# Mutating a minibinder against inorganic pyrophosphatase

A phenylalanine near the N-terminus of inorganic pyrophosphatase offers a binder an aromatic ring to surround with hydrophobic side chains. Beside it, the target's strands present a largely nonpolar surface with accessible backbone. All structures and binding effects described here are calculated, not measured.

Target sequence: MENLFWSRLDQLIASSEIIIDRPKGSRHPRYPDFTYPLDYGYLTGTTTVDGHGVDVWQGSVEHRRLTAIACTVDIEKKDAEIKLIIGCTEEDIGIIEDFHNGPFQSAIIIRRE

Starting 63-residue binder: MSKAERFGRRTLADIIRALEANGLPVELSDEERSRIVSAFAEAIERVPDPDIVDSDNFRIGLN

Here is the predicted structure of the unmutated complex.
């Protein structure tokens, strides 16, 4: 039985607009030789609007179901966040995990079940 | 409790606080709480700065 954490994240997504500001294939703003492997963006309407709100990965599947979160730590930005993973296959999730695991950032994926 | 676990607990508390500020109070089972705490603890242990847990400048939340 699913707890309120996932259902509250579903509510946040439903009450927000997803803005893709880093479409698949676009260049990383800090490391221009890197490109975004999937659509990446954020939810508008969150209380942290100066940071563009909650970050979202949007994958290859037509339905936009929340299937996982990435728990990220970035020592350059000095932040720890959850990132929402919507519409993603297992292959997409592996790509996201690889994106967030490098010398200055790490991530652990928690799949929804 | 390890420094990494303390980081994970603080991070989860801040995330819950951020969700509440968005009008989204959450209830987590002990199992789900432990999974998220462990995820952030593991994540911080993978980075090269072992003292990051004690930094007042470390940003935490849904930002």
């Amino acid at each position: 039985m699913e707890n309120l954490f996932w259902s509250r994240l579903d509510q946040l997504i439903a009450s927000s607009e997803i803005i893709i500001d880093r479409p698949k294939g676009s260049r990383h703003p800090r490391y221009p030789d890197f490109t975004y492997p999937l659509d990446y963006g954020y939810l508008t309407g969150t209380t942290t609007v100066d940071g563009h709100g909650v970050d979202v990965w949007q994958g290859s599947v037509e339905h936009r179901r929340l299937t996982a979160i990435a728990c990220t730590v970035d020592i350059e930005k000095k932040d720890a966040e959850i990132k929402l993973i919507i519409g993603c296959t297992e292959e997409d999730i592996g790509i996201i995990e690889d994106f967030h695991n490098g010398p200055f950032q790490s991530a652990i994926i928690i799949r929804r079940e | 409790m390890s420094k990494a676990e303390r980081f994970g607990r603080r991070t989860l508390a801040d995330i819950i606080r951020a969700l509440e500020a968005n009008g989204l109070p959450v209830e987590l089972s002990d199992e789900e709480r432990s999974r998220i705490v462990s995820a952030f603890a593991e994540a911080i242990e993978r980075v090269p700065d072992p003292d990051i847990v004690d930094s007042d400048n470390f940003r935490i939340g849904l930002n």

Mutations always belong to the binder, and target residues are marked as such. Each design is compared with the reference, the best design so far, which is initially the starting binder.

## R59K and N63Q

Loop residue R59 packs on target D79 and forms backbone hydrogen bonds with target K78 and A80, while N63 grazes target G51, G53 and E81. Predicted binding is essentially unchanged. K59 loses the packing but keeps the hydrogen bonds, suggesting that arginine itself is dispensable; Q63 only brushes target D50.

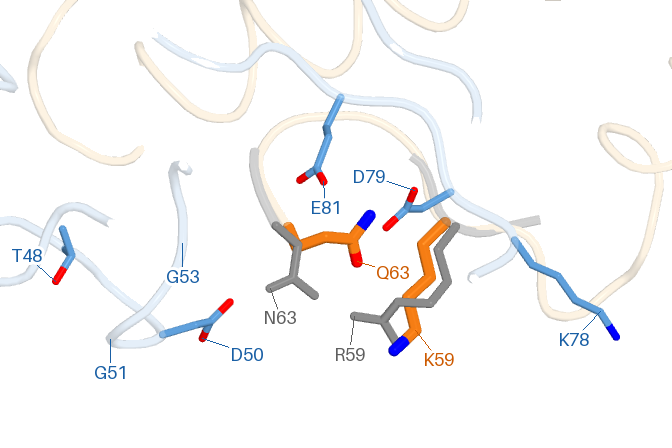
R59K and N63Q near target D50, K78, D79 and E81, with old side chains gray, new ones orange and target residues blue. In every panel, a dashed line is a polar contact in that particular model; the description keeps to bonds found in a majority of the models.

## G61I and L62F

In the same loop, G61 hydrogen-bonds to the backbone of target A80, and L62 rests on target V54 and I82. The calculation has no real preference. I61 trades that bond for packing on target D79 and E81, and F62 exchanges target I82 for L12, so gains may offset losses.

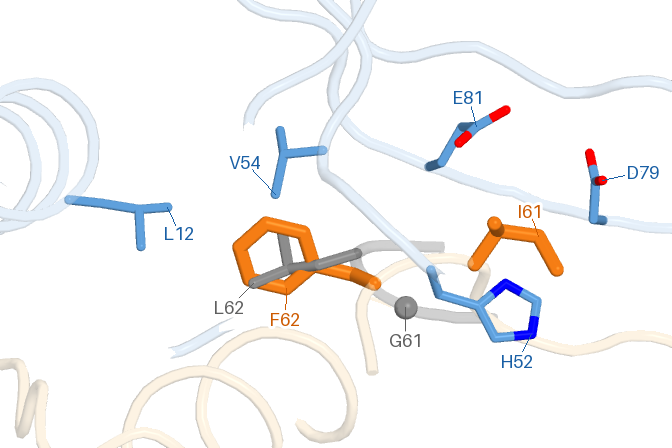
G61I and L62F near target L12, V54, D79 and E81, with the old binder laid onto the new pose.

## F40I and P48I

F40, in helix 2, covers target C71, A80, E81 and I82; loop residue P48 touches target I75. The pair is predicted to impair binding severely. No reliable pose emerges. Isoleucine may be too short to replace the ring, or the loop may need proline's rigidity.

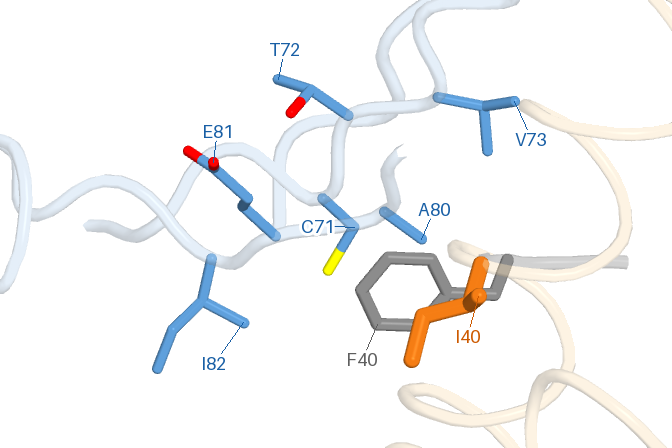
F40I laid onto the earlier pose, beside target C71, A80, E81 and I82.

## N57M and F58E

N57 skims target K78, while its loop neighbor F58 lies against target K78, D79 and A80. By the model, this design is far less likely to bind. Neither new residue holds a contact, and the pose shifts, taking binder P48 off target I75. A carboxylate near target D79 is probably a poor substitute for a ring.

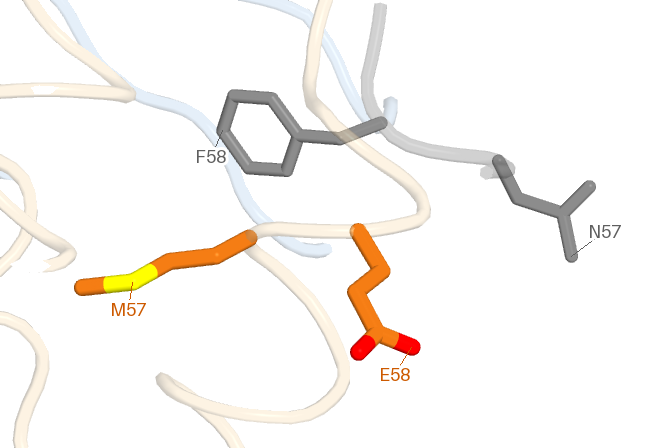
N57M and F58E, with the old binder laid onto the new pose and no target residue close enough to draw.

## F40L and D49N

Leucine replaces the ring spanning target C71 and A80 to I82, and asparagine replaces a loop aspartate grazing target I75. The result is computed to be highly unfavorable. L40 reaches only target C71, N49 has no steady partner, and several helix 2 contacts disappear. As with isoleucine, a smaller side chain seems to underfill this patch.

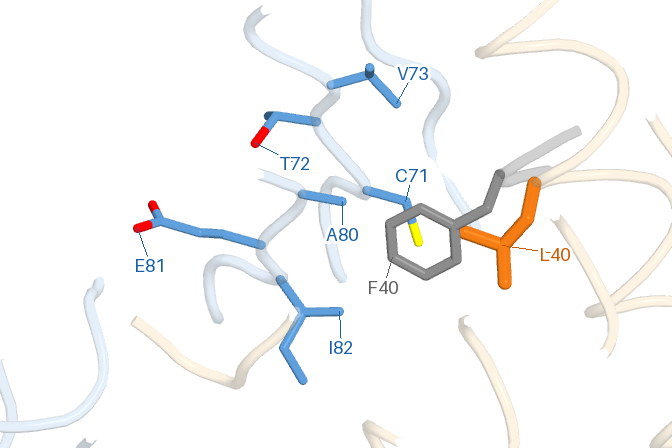
F40L beside target C71, V73, A80 and I82.

## N22Q and V26Y

N22, in helix 1, brushes target T47, and loop residue V26 packs on target F5 and R8. The model rates binding about the same. Q22 meets target L12 and hydrogen-bonds to target S15; Y26 adds target L4 and a bond to the F5 backbone. Binder L19 and L24 lose contacts, perhaps cancelling the benefit.

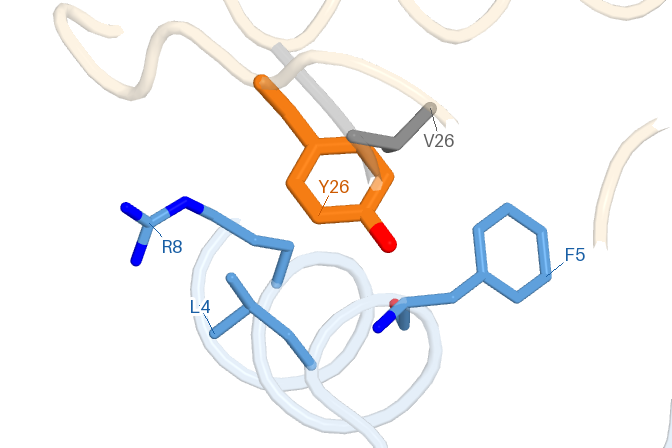
V26Y beside target L4, F5 and R8.

## A43E and I60V

A43, in helix 2, sits on target V73 and makes a backbone hydrogen bond to target S106; I60 hardly reaches target A80. These mutations are strongly disfavored by the calculation. The complex cannot be placed with confidence, plausibly because a long, charged side chain does not fit where the helix lies so close.

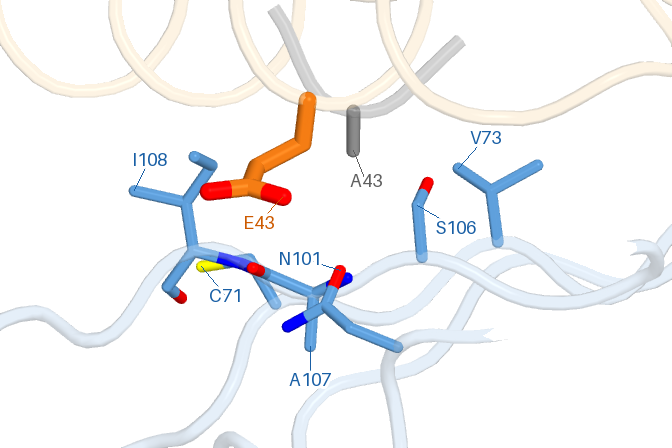
A43E laid onto the earlier pose, among target C71, V73, S106 and I108.

## D49Y and N63R

Both original residues are peripheral, D49 near target I75 and N63 near target G51, G53 and E81. The computed effect is neutral. Y49 packs on target I75, and R63 forms salt bridges with target D21 and D55. Repulsion from target R22 and lost packing by binder L19 and L62 may offset these gains.

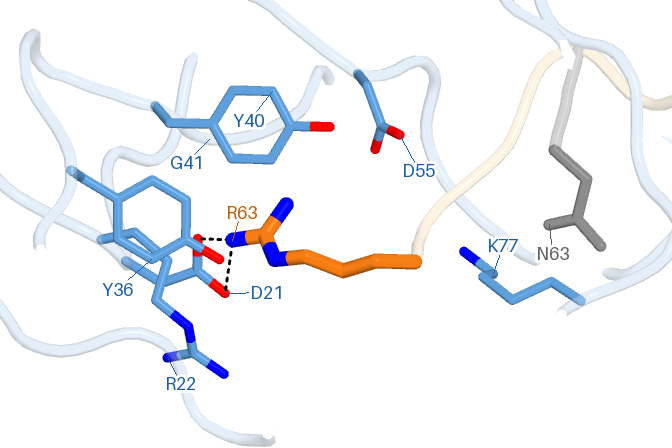
N63R near target D21, R22 and D55, with the old binder laid onto the new pose.

## F58Y and R59S

These neighbors hold target K78 to A80, F58 by packing and R59 largely through its backbone. Mutating them is predicted to diminish binding sharply. S59 keeps the hydrogen bonds but leaves target D79, Y58 leaves target A80, and binder P48 leaves target I75. Such modest changes do not fully explain the drop.

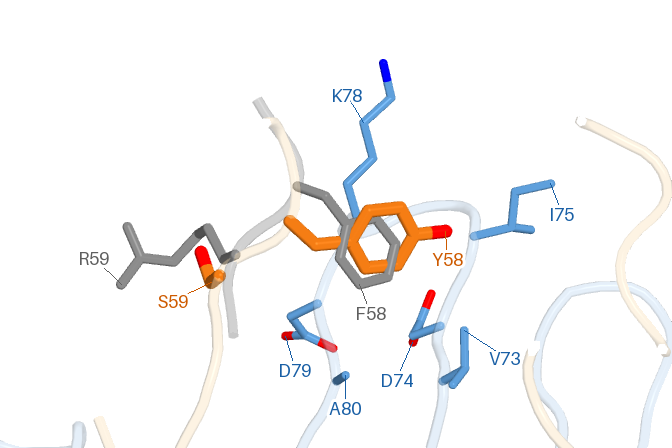
F58Y and R59S beside target K78, D79 and A80.

## L19M and R35W

L19, in helix 1, packs on target F5, and R35, in helix 2, hydrogen-bonds to the backbone of target R111. The calculation disfavors this design. M19 moves to target R8 and L9, W35 trades the bond for packing on target I110, and binder V26 also leaves target F5. Uncovering that ring may contribute.

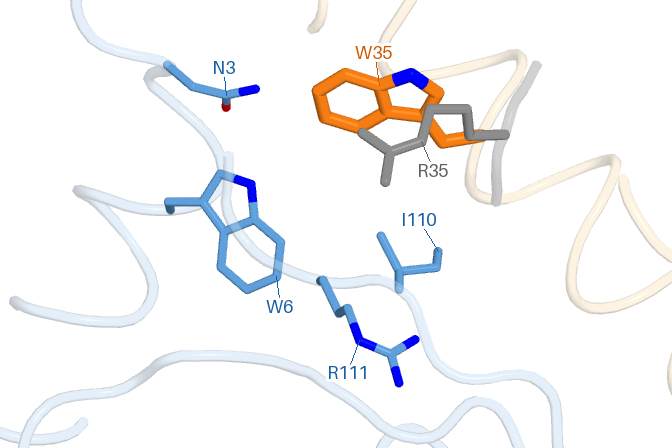
R35W beside target I110 and R111.

## N22E and A43S

N22 lies at the rim by target T47, whereas A43 presses against target V73 and S106. The likelihood of binding hardly moves in the model. E22 merely grazes target T48. S43 keeps alanine's contacts and adds hydrogen bonds to the backbone of target C71 and I108, suggesting that size matters more here than polarity.

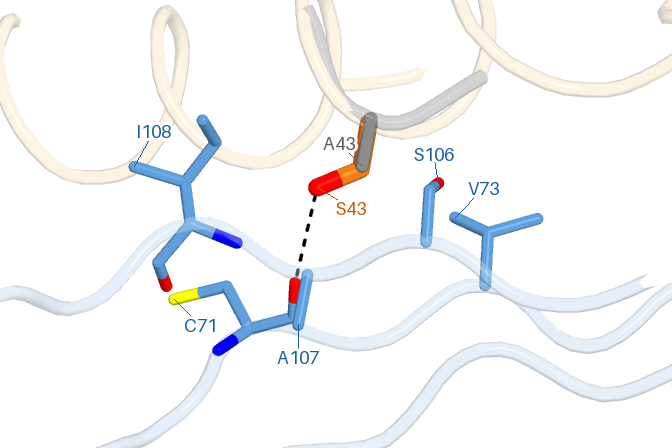
A43S among target C71, V73, S106 and I108.

## L28S and F58E

Loop residues L28 and F58 pack on target F5 and target K78 to A80, respectively. Replacing them is computed to be very unfavorable. No dependable pose is found, probably because hydrophobic packing is removed from separate parts of the interface at once.

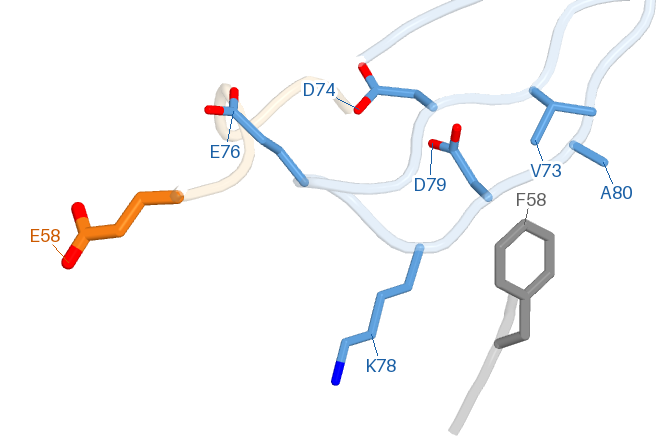
F58E laid onto the earlier pose, near target K78, D79 and A80.

## A21V and P25L

A21, in helix 1, has no steady target contact; the backbone of loop residue P25 hydrogen-bonds to target R8. The model finds the variant much less likely to bind. Neither replacement engages the target, and binder L19, L24 and P48 lose contacts. Proline may hold its loop in the shape that meets the target helix.

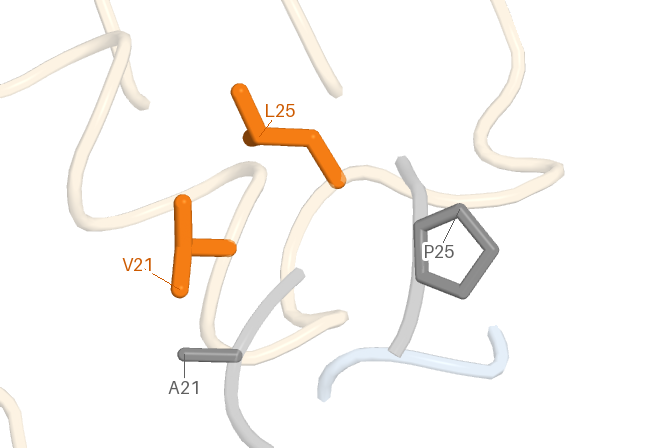
A21V and P25L, with the old binder laid onto the new pose and no target residue close enough to draw.

## I36F and R59L

I36, in helix 2, bridges target F5 and I110, while R59 runs along target K78 to A80. The combination is predicted to impair binding. F36 adds target I69 and C71, but L59 loses all steady contact, including the backbone bonds. That loss may outweigh the extra packing.

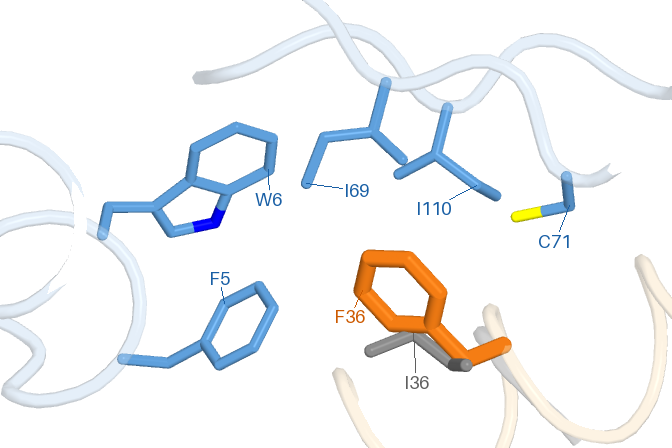
I36F among target F5, I69, C71 and I110.

## I52L and L62F

I52, in helix 3, touches target I75, and L62 touches target V54 and I82. The calculation scarcely distinguishes this design from the reference. L52 retains its partner and F62 again swaps target I82 for L12, so both positions appear to accept an alternative hydrophobic shape.

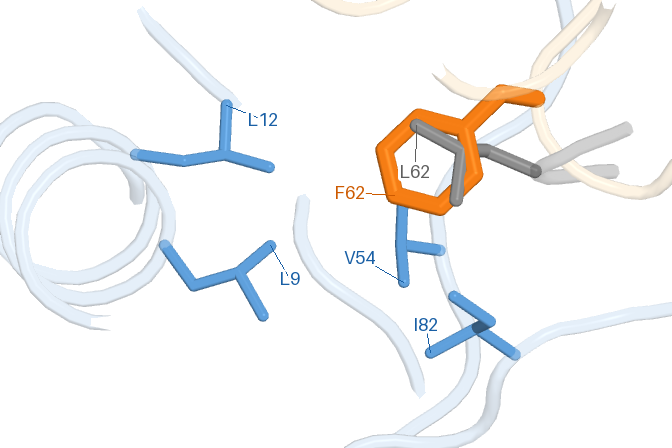
L62F among target L12, V54 and I82.

## E27Y and E32A

Loop residue E27 packs on target L4, and E32, in helix 2, skims target N3 and W6. The pair is predicted to improve binding and is carried into a new reference. Y27 packs on target M1, E2 and L4 and forms a backbone hydrogen bond with the leucine, while A32 only brushes target N3. Binder L19 also gains target L9. The ring probably suits this N-terminal surface, though removing a charge at 32 could also help.

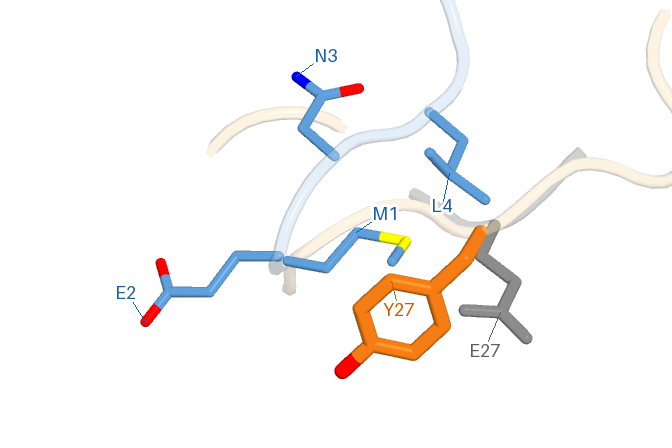
E27Y beside target M1, E2, N3 and L4.

## T11V and N57D

T11, in helix 1, grazes target A80, and N57 grazes target K78. The calculation favors these mutations, and both join the reference. D57 packs on target K78 and forms a salt bridge with it, whereas V11 remains marginal. Charge pairing is the likelier explanation, although valine is not tested separately.

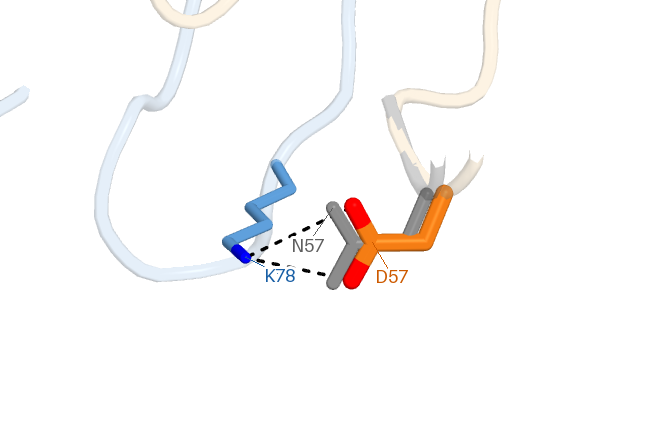
N57D beside target K78.

## I15V and V47N

In the current reference, I15 of helix 1 packs on target I82, and loop residue V47 on target I75 and Q105. The substitutions are predicted to diminish binding greatly. The model settles on no convincing pose. Shortening one hydrophobic side chain and making another polar probably weakens packing on the target's isoleucines.

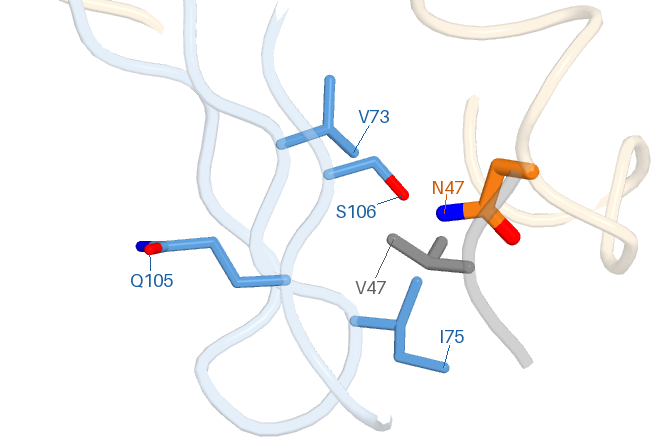
V47N laid onto the earlier pose, near target V73, I75 and Q105.

## P25H and F58L

P25 makes its backbone bond to target R8, and F58 covers target K78 to A80. Binding becomes far less likely, by the model. No pose is trustworthy. Both positions feature in earlier large losses, so proline's rigidity, the flat ring or both may be needed.

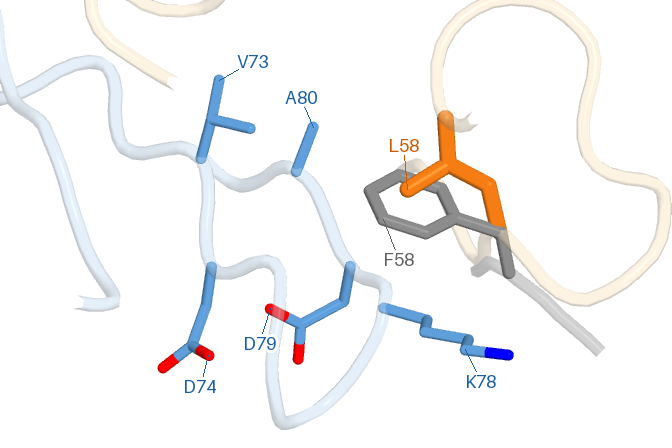
F58L laid onto the earlier pose, beside target K78, D79 and A80.

## What the target asks of a binder

The best design carries T11V, E27Y, E32A and N57D. It is predicted to bind far better than the starting binder, with a confidently modelled interface.

Final sequence: MSKAERFGRRVLADIIRALEANGLPVYLSDEARSRIVSAFAEAIERVPDPDIVDSDDFRIGLN

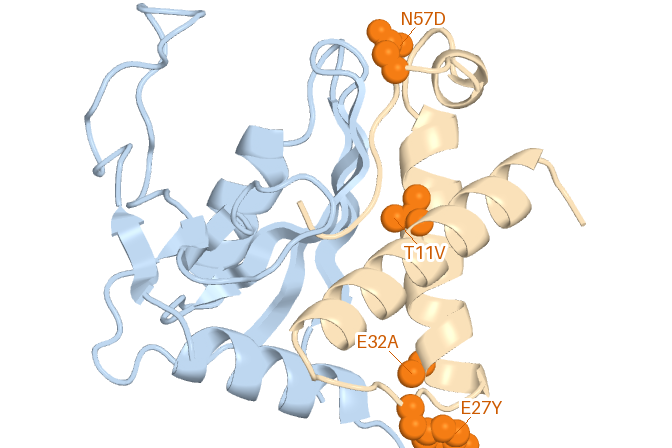
The final complex, with the target pale blue, the binder pale orange and side chains that differ from the start as orange spheres.

Because mutations come in pairs, preferences at single positions remain inferences. Around target F5, the predictions favor hydrophobic side chains at binder positions 19, 26, 28 and 36, with proline at 25 and tyrosine at 27 against target L4. On the strands they favor phenylalanine at 40, a small residue at 43, and hydrophobic cover of target I82 and I75 from positions 15, 47, 48 and 52. Along target K78 to A80, they favor aspartate at 57, phenylalanine at 58, and arginine or lysine at 59 with its backbone hydrogen bonds intact.

The calculations argue against replacing either phenylalanine or P25, placing a large charged residue at 43, or making hydrophobic contacts polar. Positions 22, 62 and 63 are more tolerant, but new contacts there bring no clear predicted gain.